# Substitutions in a nanobody against a Desulfobacteraceae cytotoxin

The target is a cytotoxin from unclassified Desulfobacteraceae, or possibly one domain of it: MEIKWSRSFEKSLLKFDKNFRDKVRKKLNLFLENKRHPSLRYKKVQAFRHENPPVCEISVDMGIRITLQEFDDHVYLRNIGGHDILP

The starting nanobody, numbered sequentially like the target, is: QVQLQESGGGLVQAGGSLRLSCAASGQTSSNITMGWFRQAPGKEREFVALISWSTGFTYYADSVQGRFTISRDNAETTVYLQMNSLKPEDTAVYYCAASRFPLPDEPEYVDYWGQGTQVTVSS

Modelled complex:
């Protein structure tokens, strides 16, 4: 329902152009509506398996993903980027 | 729904200062980004400054960097824009803006708009 985000996520958004940020917003809305939608490719991130709640990722476009955690009352957006945001 | 009410606009000489306020009311969540846009006659509405409630992150348009400061009052859900070293090109209607998403630095990212307050800078 509510979205929260890291400072790193905010700073990373500045690196993308307007059109790509529109895609990010649309994917976040889609995630909030139906996180199982096939275009999201929602999956657990194995590299962060020790985290609680679990860290998951969704696909935006062009190899860019968002890593996130789902809490009872909000979704926390950790990072956005390519392979470099994963260990 | 969120209602935004601006105040503090007016006429000021070039080089002067002015402080705008924006109070948010209604269904304000603990996690919003608030900011300011402005629109001069015959021009498109352009980004000025934003502050993220959850992180405290601030971001400014290049044209106002170093002259304008955005701040907040957590107790009242109020955002301020301190405008210093004002120039005639700062003349515009200033709009308070709010969004549930990070970095609403384009008008299409804004969820709620205020009614606007006129700022006029004379030379």

All structures and outcomes here are computed predictions, not measurements, and real binding may differ.

## Threonine in place of Ser52, tyrosine in place of Phe57

In the binder's CDR2, Ser52 hydrogen-bonds to target Trp5 and Glu10, while Phe57 lies against target Glu10, Lys11 and Leu14. The predicted effect of enlarging both is to reduce binding greatly. Thr52 loses the Trp5 bond and Tyr57 keeps only Leu14, suggesting a poorer fit, though neither substitution is tested alone. The starting design stands.

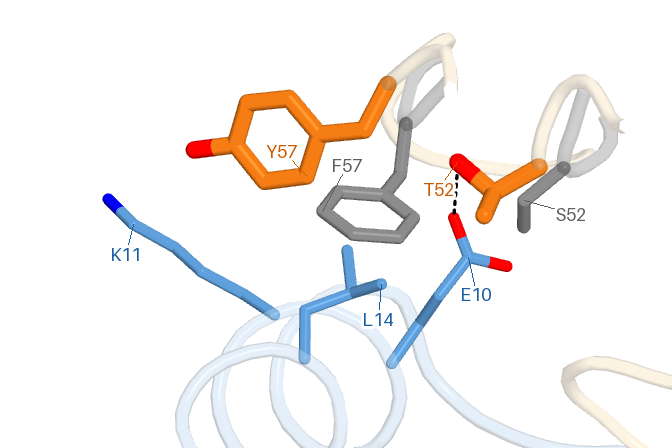
Thr52 and Tyr57 near target Glu10, Lys11 and Leu14, with the old binder overlaid on the new pose (old side chains gray, new orange, target blue). These views use one predicted model apiece and draw its polar contacts as dashes; the description keeps to bonds found in a majority of the models.

## Serine in place of Asn31, asparagine in place of Asp105

Asn31 in CDR1 contacts the target strand from Glu2 to Trp5, and Asp105 in CDR3 forms a salt bridge with target Arg21. Modelled binding is enhanced by this pair, and both are carried forward.

Ser31 hydrogen-bonds to target Glu2 and the Ile3 backbone. Asn105 only grazes Arg21, which pairs with binder Glu106 instead. Removing one acid may ease charge crowding in CDR3, but the serine could equally be responsible.

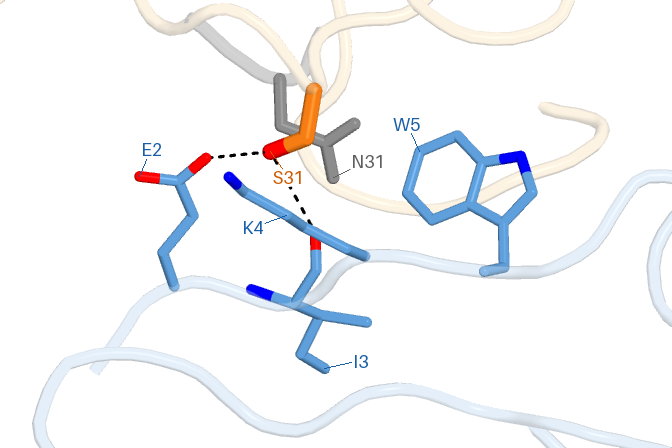
Serine in place of Asn31, beside target Glu2 to Trp5.

## Aspartate in place of Ser30, methionine in place of Phe101

Ser30 in CDR1 scarcely reaches target Glu2 and Lys4, while Phe101 in CDR3 rests on target Ile3, Arg25 and Leu28. Binding after this step is predicted to improve, and both substitutions are kept.

Asp30 forms a salt bridge with Lys4, and Met101 retains Ile3 and Arg25. The gain may come from the charge pair, from methionine's flexibility, or from both.

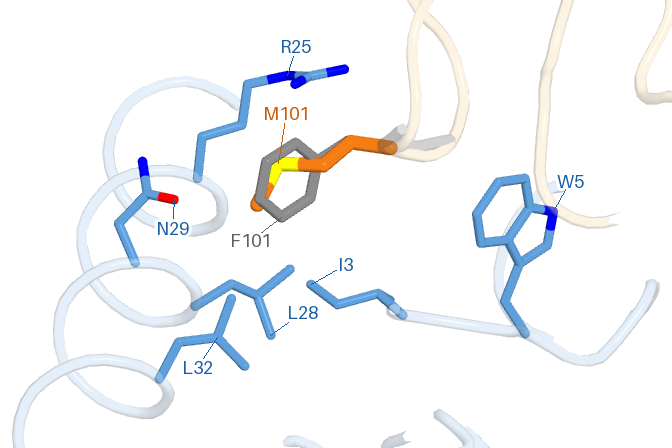
Methionine in place of Phe101, near target Ile3, Arg25 and Leu28.

## Isoleucine in place of Pro102

Pro102 in CDR3 nestles against target Trp5, Phe9 and Leu13. What isoleucine does to computed binding, relative to the best design so far, is reduce it sharply. It keeps those partners and adds target Glu10, but binder Ser31 and Met101 lose packing against the target strand. Proline, which stays, probably shapes the loop through its rigid ring.

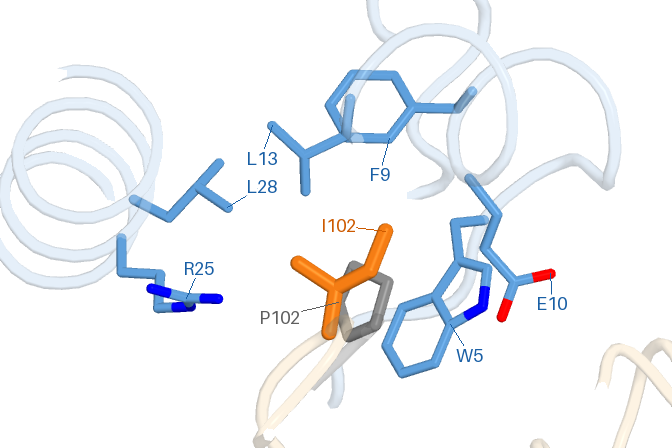
Isoleucine in place of Pro102, against target Trp5, Phe9, Glu10 and Leu13.

## Glutamate in place of Asn105

Here glutamate is examined where binder Asn105 brushes target Arg21. Predicted binding is greatly diminished, so asparagine remains. Glu105 forms salt bridges with target Arg21 and Arg25, but binder Glu106 shifts from Arg21 to target Lys18, and binder Glu108 loses its bridge there. The loop's acids appear to compete for the same partners.

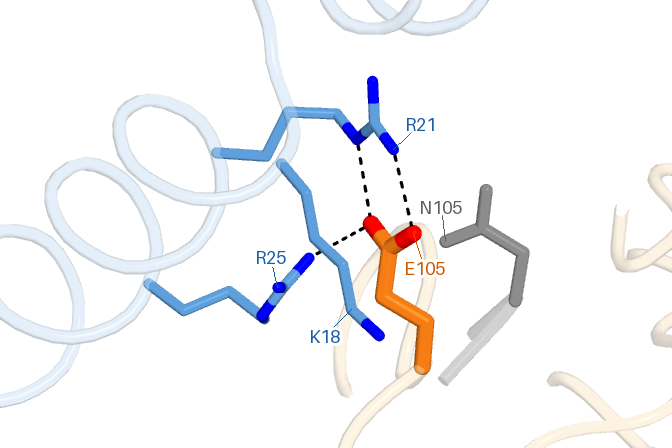
Glutamate in place of Asn105, with target Lys18, Arg21 and Arg25.

## Threonine in place of Ser99, isoleucine in place of Tyr109

In CDR3, Ser99 skims target Arg25, while Tyr109 leans on it and hydrogen-bonds to target Asp22. Binding after this step is expected to be far weaker, and the pair is discarded. Thr99 makes no stable contact, and Ile109 keeps only Arg25. Losing the Asp22 bonds is a plausible cause, although threonine may contribute.

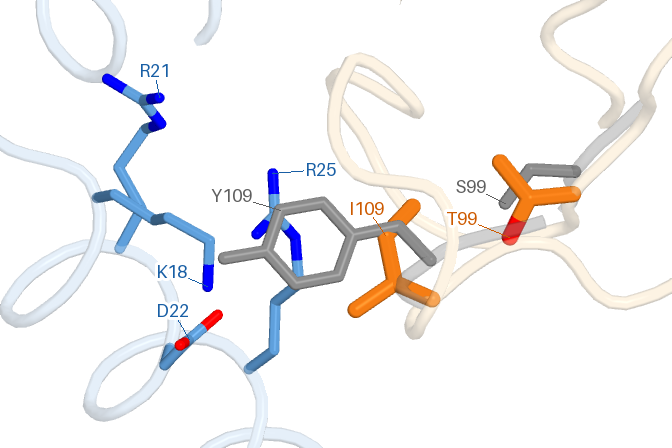
Thr99 and Ile109 near target Asp22 and Arg25.

## Isoleucine in place of Ser99, lysine in place of Arg100

Both CDR3 residues make only glancing contact, Ser99 with target Arg25 and Arg100 with target Glu2, Ile3 and Trp5. The variant's modelled effect is a large reduction in binding, and it is dropped. The new residues remain peripheral, yet binder Asp30 loses its salt bridge and Ser52 its bond to target Trp5, which suggests an indirect shift in pose.

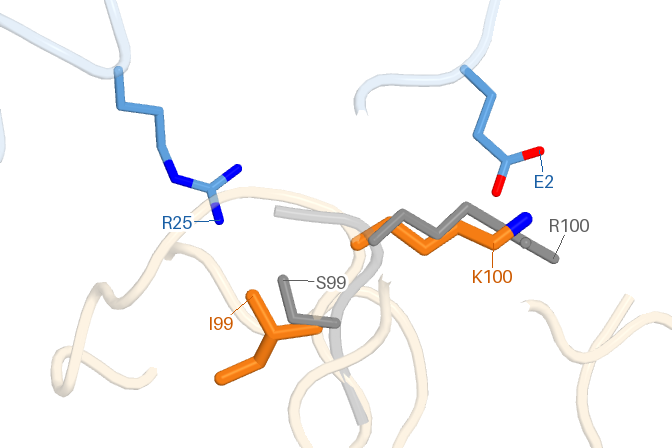
Ile99 and Lys100 near target Glu2 and Arg25.

## Tyrosine in place of Glu106

Here tyrosine is examined where CDR3's Glu106 lies against target Lys18 and pairs with target Arg21. Computed binding is enhanced, making this the best design so far.

Tyr106 keeps the Lys18 contact and gives up the salt bridge. Arg21 now meets binder Leu103 and hydrogen-bonds to its backbone and to Asn105. The ring may suit lysine's long hydrocarbon stem while freeing the arginine for these partners.

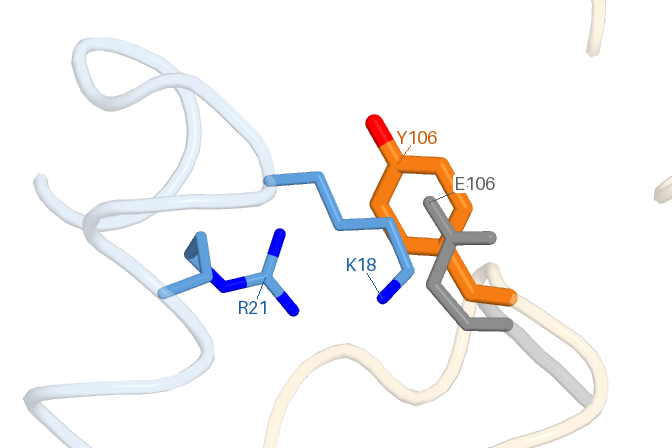
Tyrosine in place of Glu106, with target Lys18 and Arg21.

## Asparagine in place of Thr33, tryptophan in place of Tyr59

Thr33 in CDR1 grazes target Trp5, and Tyr59 in CDR2 covers target Leu14. Binding after this step is predicted to fall steeply, so neither substitution is kept. Asn33 and Trp59 rest on the same partners, but binder Thr55 and Leu103 lose backbone hydrogen bonds to target Arg7 and Arg21, respectively. Added bulk may displace the loops.

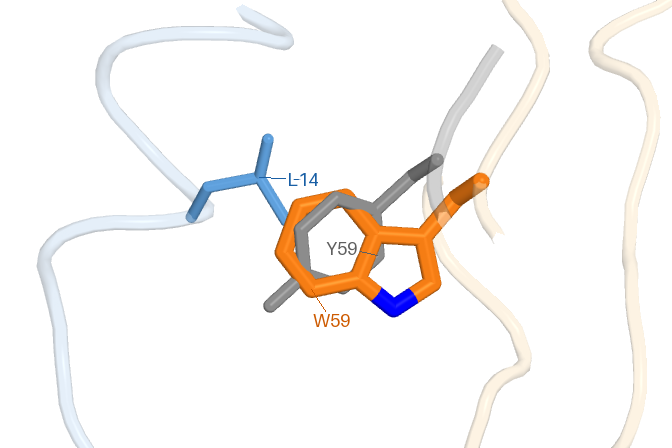
Tryptophan in place of Tyr59, beside target Leu14.

## Glutamate in place of Leu103

Leu103 in CDR3 sits against target Leu13, Leu14 and Arg21. What glutamate does to predicted binding is reduce it, and leucine is retained. Glu103 still reaches both leucines but brings its charge close to target Glu10. Repulsion and the cost of burying an acid probably explain the loss.

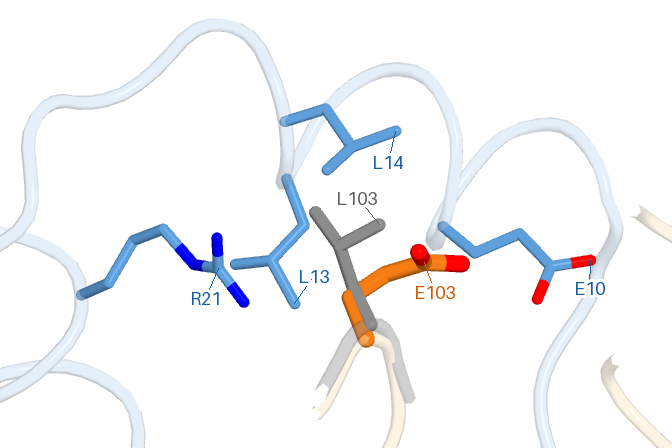
Glutamate in place of Leu103, among target Glu10, Leu13, Leu14 and Arg21.

## Methionine in place of both Arg100 and Pro102

Binder Arg100 borders the target strand, and Pro102 occupies the patch formed by target Trp5, Phe9 and Leu13. Expected binding is severely diminished by the two methionines, which are not kept. No reliable pose emerges, so contacts cannot explain the result.

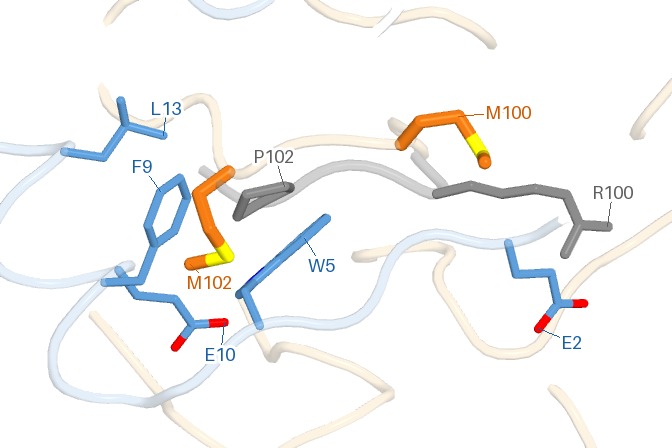
Met100 and Met102 with target Glu2, Trp5, Phe9 and Leu13.

## Serine in place of Gly56

Gly56 in CDR2 lies at the edge of target Arg7. Predicted binding after the change to serine is essentially the same, and glycine stays. Ser56 touches Arg7 just as lightly, suggesting room for a small side chain but little to gain.

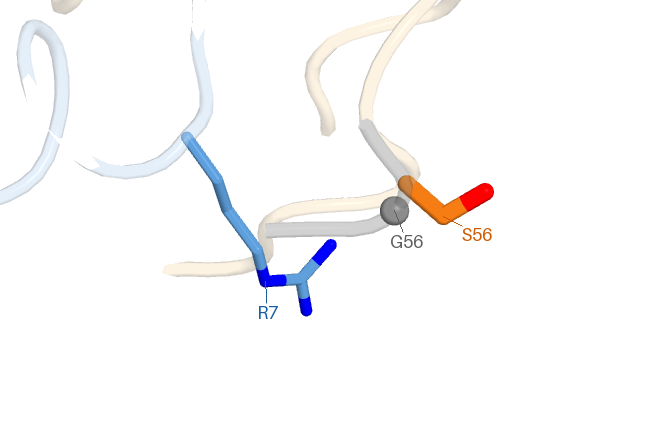
Serine in place of Gly56, near target Arg7.

## Leucine in place of Pro102, aspartate in place of Leu103

These CDR3 neighbours together cover target Trp5, Phe9, Leu13, Leu14 and Arg21. The computed effect of replacing them is to weaken binding drastically, and both originals remain. The pose is uncertain, but the loss agrees with the earlier costs of removing this proline and placing an acid at 103.

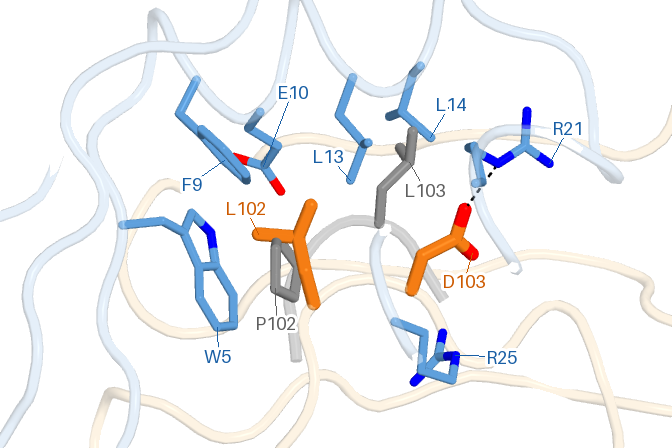
Leu102 and Asp103 with target Trp5, Phe9, Leu13 and Leu14.

## Glutamate in place of Tyr59, isoleucine in place of Arg100

Binder Tyr59 rests on target Leu14, while Arg100 lightly touches the target strand. Modelled binding is greatly diminished by this pair, which is set aside. An acid would probably suit Leu14 poorly, but the pose is unreliable and the two effects cannot be separated.

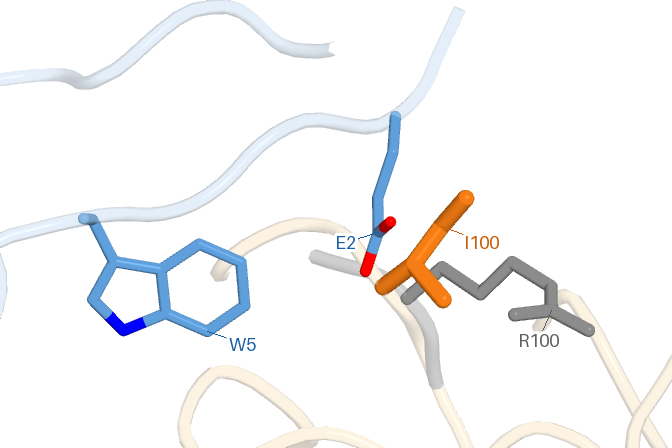
Isoleucine in place of Arg100, with target Glu2 and Trp5.

## Valine in place of Phe57, phenylalanine in place of Pro102

Binder Phe57 now contacts target Glu10 and Lys11, and Pro102 still fills its hydrophobic patch. Binding after this step is predicted to be much weaker, so the design is unchanged. The variant cannot be placed with confidence; losing proline is again a possible cause.

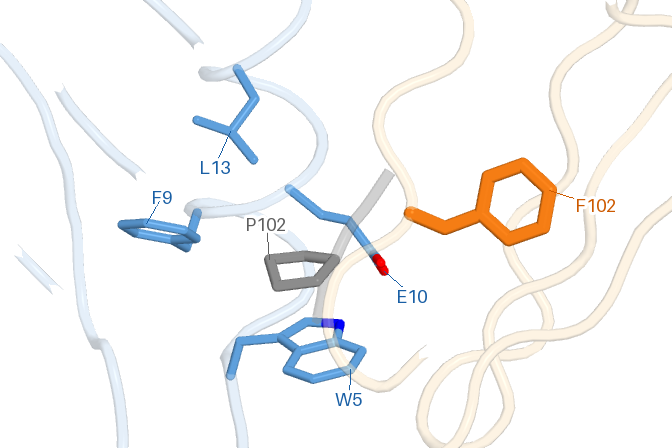
Phenylalanine in place of Pro102, overlaid on the earlier pose beside target Trp5, Phe9, Glu10 and Leu13.

## Phenylalanine in place of Thr55

Thr55 in CDR2 fits among target Trp5, Arg7 and Glu10, hydrogen-bonding to Glu10 and, through its backbone, to Arg7. What phenylalanine does to expected binding is reduce it sharply, so threonine stays. The ring contacts target Trp5, Ser6 and Arg7, but both bonds vanish, as does binder Ser52's bond to Trp5. This site seems to need a small polar residue.

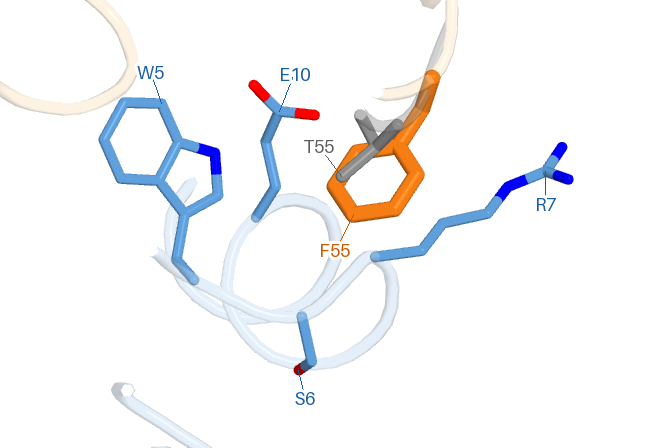
Phenylalanine in place of Thr55, with target Trp5, Ser6, Arg7 and Glu10.

## Glycine in place of Ser29

Here glycine is examined where CDR1's Ser29 hydrogen-bonds to target Glu2. Predicted binding is about the same, and serine is retained. The bond disappears, but the backbones of binder Asp30 and Ser31 now engage Glu2, perhaps compensating.

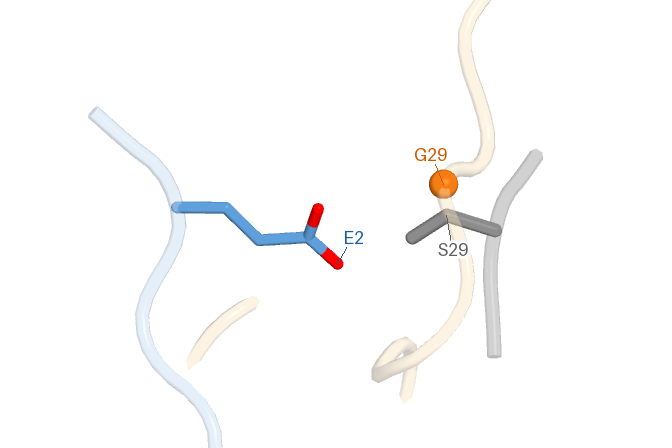
Glycine in place of Ser29, beside target Glu2.

## What the predictions favor

The best design overall carries Asp30, Ser31, Met101, Asn105 and Tyr106, and is predicted to bind far better than the start, with a confidently modelled interface: QVQLQESGGGLVQAGGSLRLSCAASGQTSDSITMGWFRQAPGKEREFVALISWSTGFTYYADSVQGRFTISRDNAETTVYLQMNSLKPEDTAVYYCAASRMPLPNYPEYVDYWGQGTQVTVSS

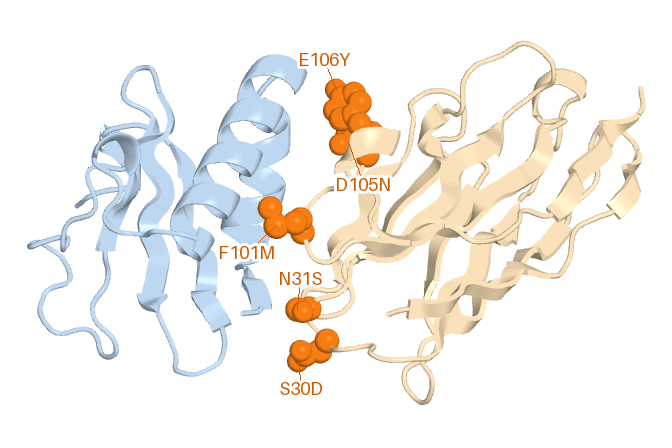
The final complex, with the target pale blue, the binder pale orange and substituted side chains as orange spheres.

The predictions favor a hydrophobic CDR3 centre, with Met101, Pro102 and Leu103 covering target Ile3, Trp5, Phe9, Leu13, Leu14 and Leu28. Small hydroxyl residues at binder positions 52 and 55 bond to target Glu10, and aromatics at 57, 59, 106 and 109 lie along the target's helices, with Tyr109 bonding to target Asp22. In CDR1, an acid at 30 and serine at 31 complement target Lys4 and Glu2.

They disfavor acids at binder positions 103 and 105 and a bulky ring at 55. Every variant lacking Pro102 or Arg100 also fares far worse, although Arg100 is never replaced alone. Extra salt bridges appear to offer little when they disturb their neighbours' contacts.